Client: Which surface of the target does this nanobody cover?

Consultant: A patch of strands, loops and nearby helix on an NlpC/P60 domain-containing protein from Moraxellaceae, where hydrophobic side chains mix with charged ones. All structures and binding outcomes here are computed, not measured.

Client: The target sequence is: MWDAIKYDADKYCCEHFLIDAYKHYTGIDISNKLLTSGFFSASNLRQFVPVIEPSQHTIVLFRDKGKAHVGLWIDGRVLHLEPQGVVWQPLDYIKRDFDRVVFYELSE

The starting nanobody is: DVQLVESGGGLVQPGGSLRLSCAASGDLGSNAIMGWYRQAPGKQRELVATIVYRGQTSYADSVKGRFTISRDNAKNTVYLQMNSLRPEDTAVYYCNAEVVLNLWSDVDYWGQGTLVTVSS

Numbering each chain sequentially, what meets what?

Consultant: The binder's CDR1 touches target F40, Q47, P50 and V102. CDR2 lies along target V49 to I52, and CDR3 reaches hydrophobic residues and the target's E15, R63 and R100.

Client: Does I33→K + L101→N + W104→F make the nanobody bind more tightly or more loosely?

Consultant: More loosely, in the prediction. Binder I33 originally rests on target P50 and V102, and W104 on target E15. Lysine may suit that nonpolar spot poorly, but this candidate cannot be placed reliably, so the cause is uncertain.

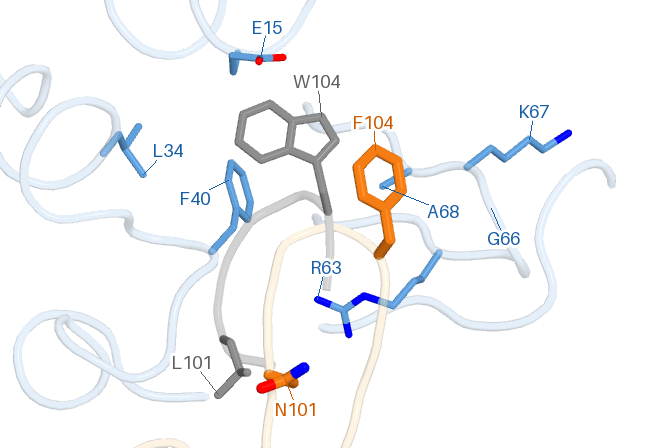
W104→F and L101→N near target E15, F40 and R63, with old side chains gray, new ones orange and target residues blue. Here and below, any dashes link polar atoms that lie close in one sampled model; the description keeps to bonds found in a majority of the models.

Client: Does V52→L + L101→F bind more tightly than the start?

Consultant: No, it is predicted to bind far less tightly. Binder V52 fits against target P50 and I52, while L101 only grazes target F40. Larger side chains might crowd these places, though there is no dependable pose to confirm it.

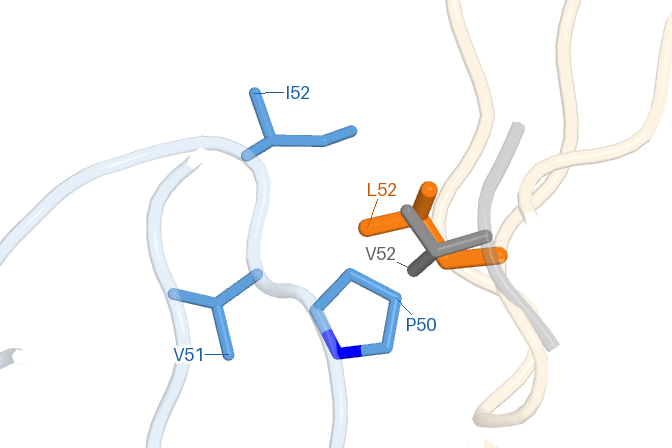
V52→L beside target P50, V51 and I52.

Client: Would V100→D + N102→S + D106→Y, all in CDR3, raise or lower binding?

Consultant: Raise it, by the prediction, making this the best design so far. Binder D100 loses valine's contact with target L61 but adds a salt bridge to target R63 and a hydrogen bond to target Y104. Binder Y106 trades aspartate's salt bridge for packing against target R63 and R100, while S102 keeps the backbone hydrogen bond to R63. The negative charge may be better placed now, although no substitution is isolated.

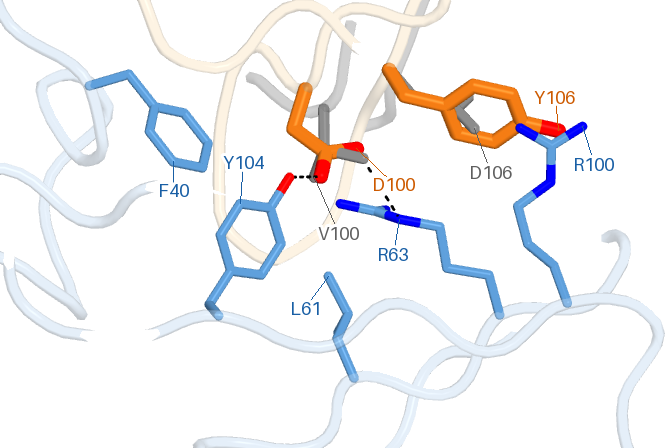
V100→D and D106→Y among target F40, R63, R100 and Y104.

Client: Built on that, is L101→M + W104→K + Y106→I tighter or looser?

Consultant: Looser, as modelled. Binder W104 leans on target E15 and A68, whereas lysine only skims target R63 and A68, possibly repelled by the arginine. Binder I106 keeps tyrosine's partners, M101 touches little, and L103 loses target V70.

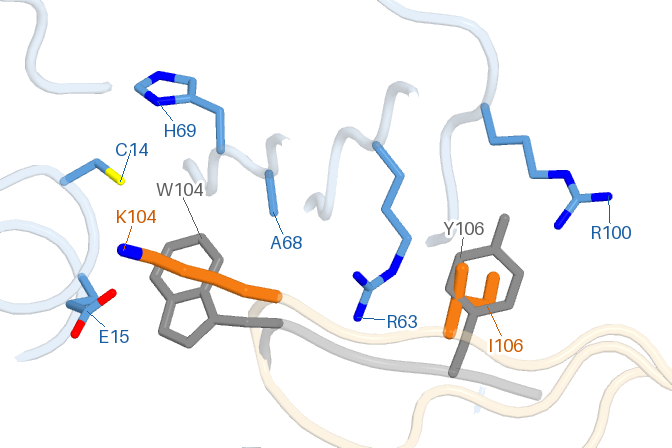
W104→K and Y106→I near target E15, R63, A68 and R100.

Client: Does S30→M + S102→M bind more tightly than the best design so far?

Consultant: No, predicted binding is weaker. Binder M30 gains packing against target R46 and V49, but M102 loses the backbone hydrogen bond to target R63, and its neighbours D100 and L103 shed contacts. A long side chain may displace this part of CDR3.

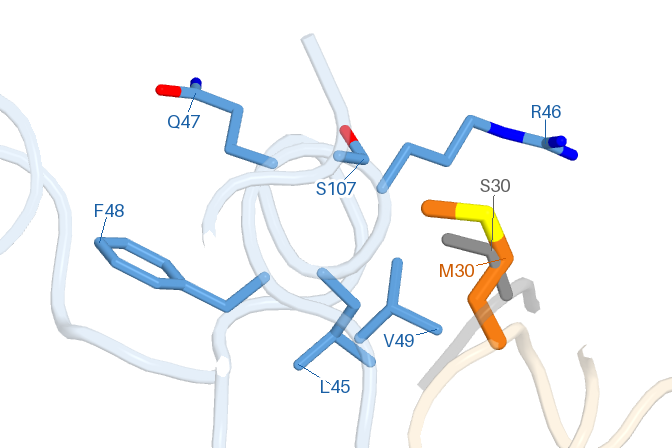
S30→M beside target R46 and V49.

Client: Would S30→T + S58→M + W104→Q raise or lower binding?

Consultant: Neither; expected binding is about the same, so these are not kept. Binder T30 hydrogen-bonds to the backbone of target L45, and M58 still meets target I52. Binder Q104 gives up tryptophan's packing, and D100 and L103 lose contacts, so gains and losses may cancel.

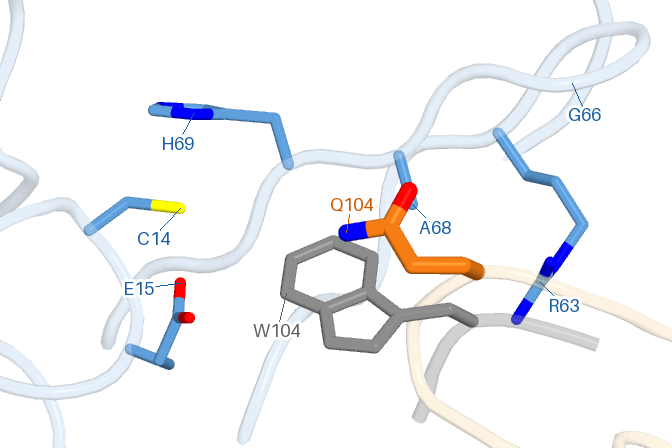
W104→Q near target E15, R63, G66 and A68.

Client: Is I33→F + S102→E + L103→F tighter or looser?

Consultant: Far looser, the prediction says, with no trustworthy pose. Beforehand, binder I33 touches target P50, L103 touches target V70, and the S102 and L103 backbones bond to target R63. All the replacements are larger, so crowding is plausible but unproven.

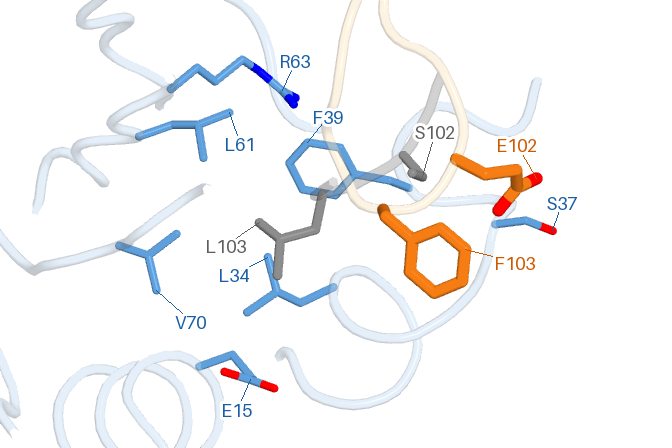
L103→F and S102→E laid onto the earlier design's pose, near target L34, R63 and V70.

Client: Does S30→Y + S102→L bind more tightly?

Consultant: No, computed binding is far weaker. Binder S30 only brushes target V49 and P50, while S102 holds target R63 through its backbone. The new contacts cannot be established, but enlarging binder position 102 again accompanies a loss.

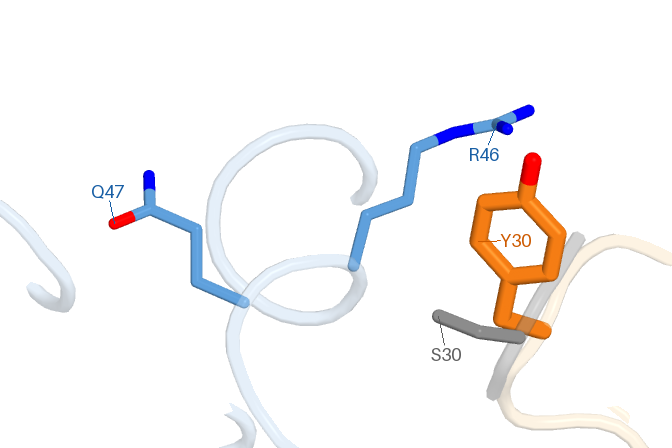
S30→Y beside target R46 and Q47.

Client: Would S30→D + R54→F + S58→A raise or lower binding?

Consultant: It is expected to lower it. Binder F54 keeps arginine's contact with target V49, A58 still meets target I52, and D30 grazes target P50. Such similar contacts do not explain the drop.

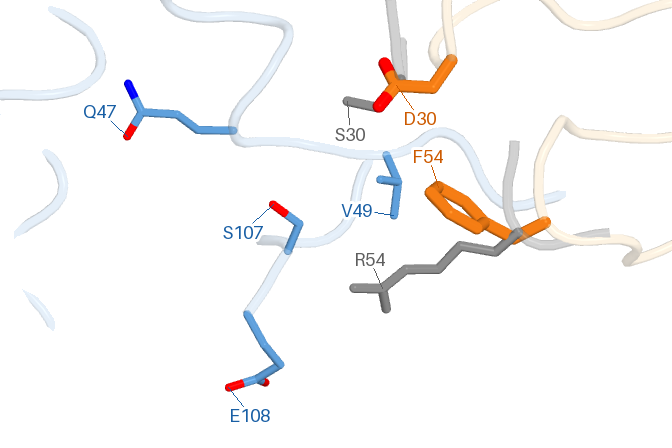
R54→F and S30→D near target Q47, V49 and E108.

Client: Is Q56→I + L103→T tighter or looser than the best design so far?

Consultant: Far looser, as predicted. Binder Q56 hydrogen-bonds to the backbone of target I52, which isoleucine's side chain cannot do. Threonine offers less nonpolar surface than binder L103 presents to target V70. Either could matter, but the candidate's placement is unresolved.

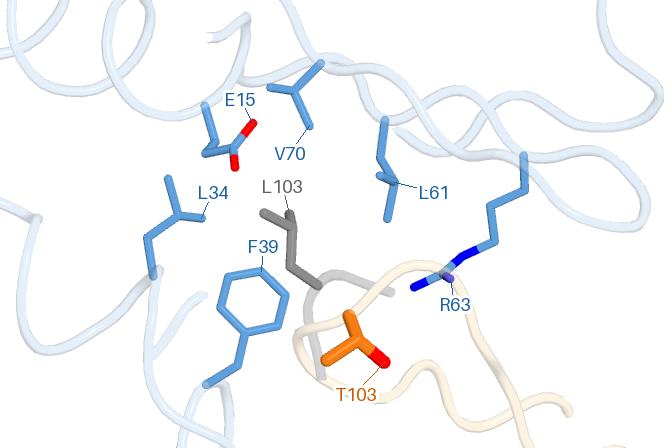
L103→T laid onto the earlier design's pose, near target L34, L61 and V70.

Client: Does R54→N + Q56→M, both in CDR2, bind more tightly?

Consultant: No, less tightly in the model. Binder M56 still lies against target V51 and I52 but lacks glutamine's hydrogen bond, which may be the cost. Binder N54 also leaves target V49, and L103 leaves target V70.

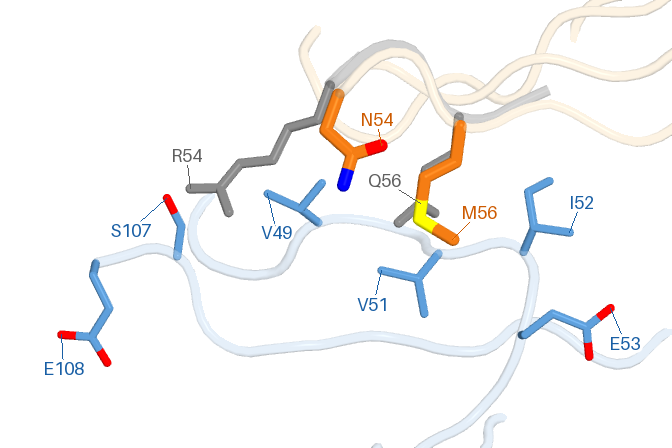
Q56→M and R54→N along target V49, V51 and I52.

Client: Would S58→K + E98→Y raise or lower binding?

Consultant: Raise it greatly, by the prediction, and both carry forward. Binder Y98 gives up glutamate's salt bridge to target R100, but lies against target R100 and V102 and hydrogen-bonds to R63. An aromatic ring plausibly suits this mix of arginine and nonpolar surface. Binder K58 keeps contact with target I52, and N31 gains a hydrogen bond to target F40's backbone. The credit cannot be divided.

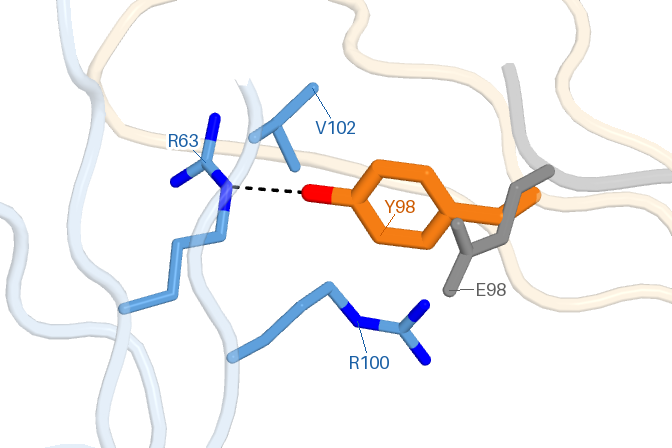
E98→Y beside target R63, R100 and V102.

Client: From there, is V52→I + Q56→E + D108→Y tighter or looser?

Consultant: Looser, as computed. Binder Y108 replaces a salt bridge to target R100 with a hydrogen bond and packing, perhaps costly with binder E98 already gone. The binder's new I52 picks up target V51, which E56 loses while keeping its hydrogen bond, and binder K58 slips off target I52.

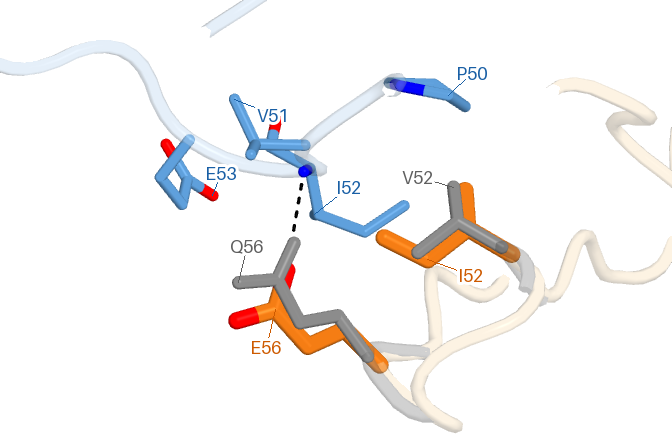
V52→I and Q56→E along target P50 to E53.

Client: Does D100→N + L103→F bind more tightly?

Consultant: No, predicted binding falls. Binder F103 finds new partners, including target F39, L61 and V70, in place of E15, L34 and F40. Neutral binder N100 hydrogen-bonds to target R63 and Y104 but cannot form the salt bridge. The lost charge or a shifted loop may outweigh the added packing.

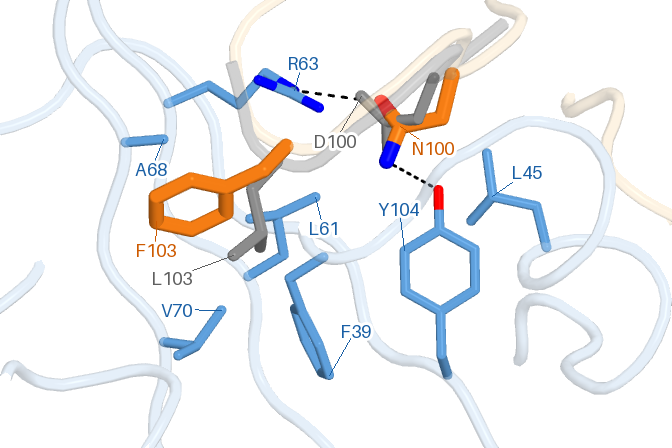
L103→F and D100→N among target F39, R63, V70 and Y104.

Client: Would S102→I + S105→T raise or lower binding?

Consultant: Lower it sharply, in the prediction. Binder I102 keeps the backbone bond to target R63 and adds contact with target G38, while T105, like serine, only skims R63. The contacts do not explain so large a loss, though branched side chains might strain the loop.

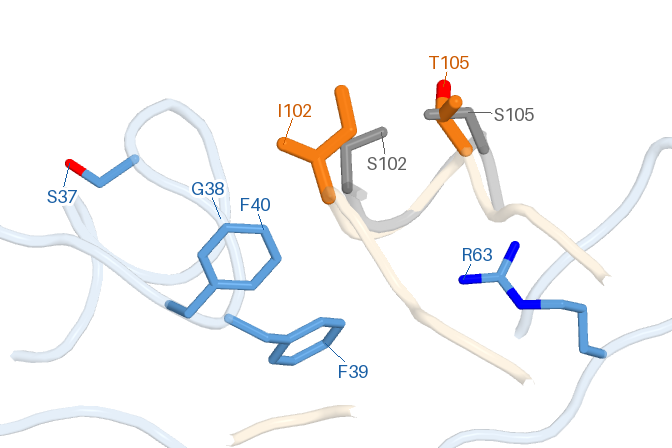
S102→I and S105→T near target G38, F40 and R63.

Client: Is R54→S + L101→I tighter or looser?

Consultant: Neither; it is modelled to bind about as well, and is not kept. Binder S54 lets go of target V49, I101 brushes target S37 and F40 as leucine does, and L103 loses target F40. Binder R54's contact therefore seems dispensable.

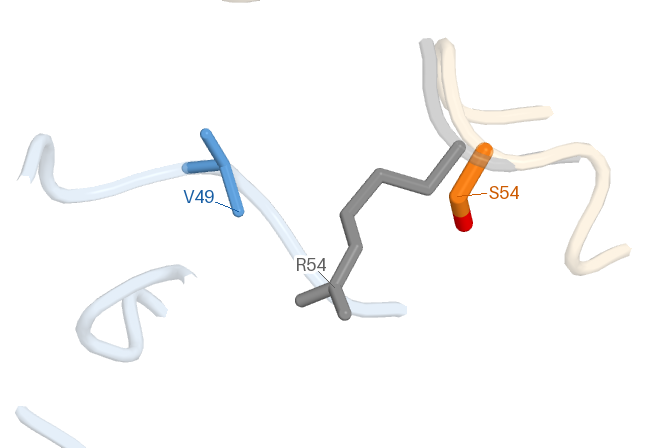
R54→S beside target V49.

Client: Does S30→L + W104→D bind more tightly than the best design so far?

Consultant: Yes, it is predicted to, and both are kept. Binder L30 settles against target A42, which serine only grazes. Binder D104 lightly touches target R63, G66 and K67 and leaves target E15, so its charge may suit these basic surroundings. Binder L103 gains a backbone hydrogen bond with target A68, while D100 reaches target L61 and Y106 target K65. Either substitution could be responsible.

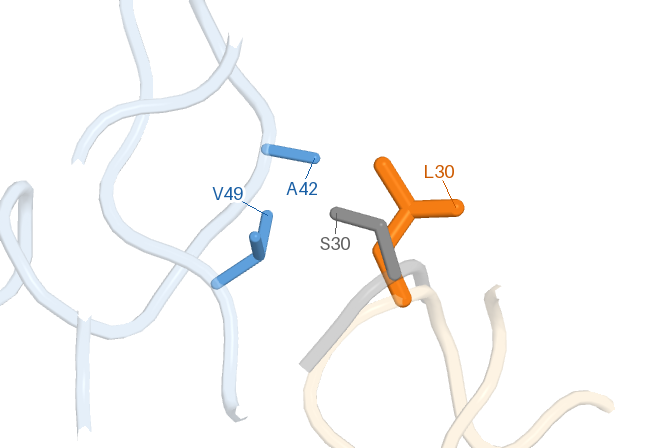
S30→L beside target A42 and V49.

Client: Which design is best overall?

Consultant: The one carrying S30→L + S58→K + E98→Y + V100→D + N102→S + W104→D + D106→Y. It is predicted to bind far better than the start, with a confidently modelled interface. Its sequence is: DVQLVESGGGLVQPGGSLRLSCAASGDLGLNAIMGWYRQAPGKQRELVATIVYRGQTKYADSVKGRFTISRDNAKNTVYLQMNSLRPEDTAVYYCNAYVDLSLDSYVDYWGQGTLVTVSS

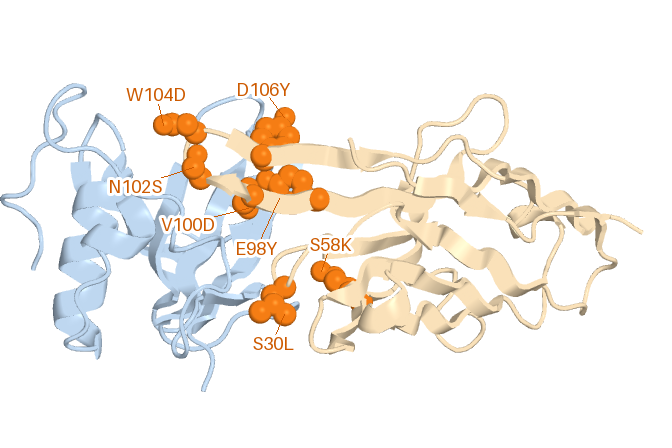
The whole final complex, with the target pale blue, the binder pale orange and side chains that differ from the start as orange spheres.

Client: What does this target want from a binder?

Consultant: The predictions favor a CDR3 built around target R63 and R100. That means acids at binder 100 and 108 for salt bridges, tyrosines at 98 and 106 to lie against the arginines, and backbone hydrogen bonds to R63 from binder 102, 103 and 105. They favor a small serine at binder 102 and leucine at 103, against target L34 and F40, while binder 104 can be aspartate.

Elsewhere they favor aliphatic side chains at binder 30, 33 and 52, and glutamine at 56 to bond with the backbone of target I52, with K58 alongside. They disfavor bulk at binder 102, enlarging V52, replacing I33, Q56 or L103, and removing the charge from D100 or D108. Since every candidate combines substitutions, each of these preferences is an inference.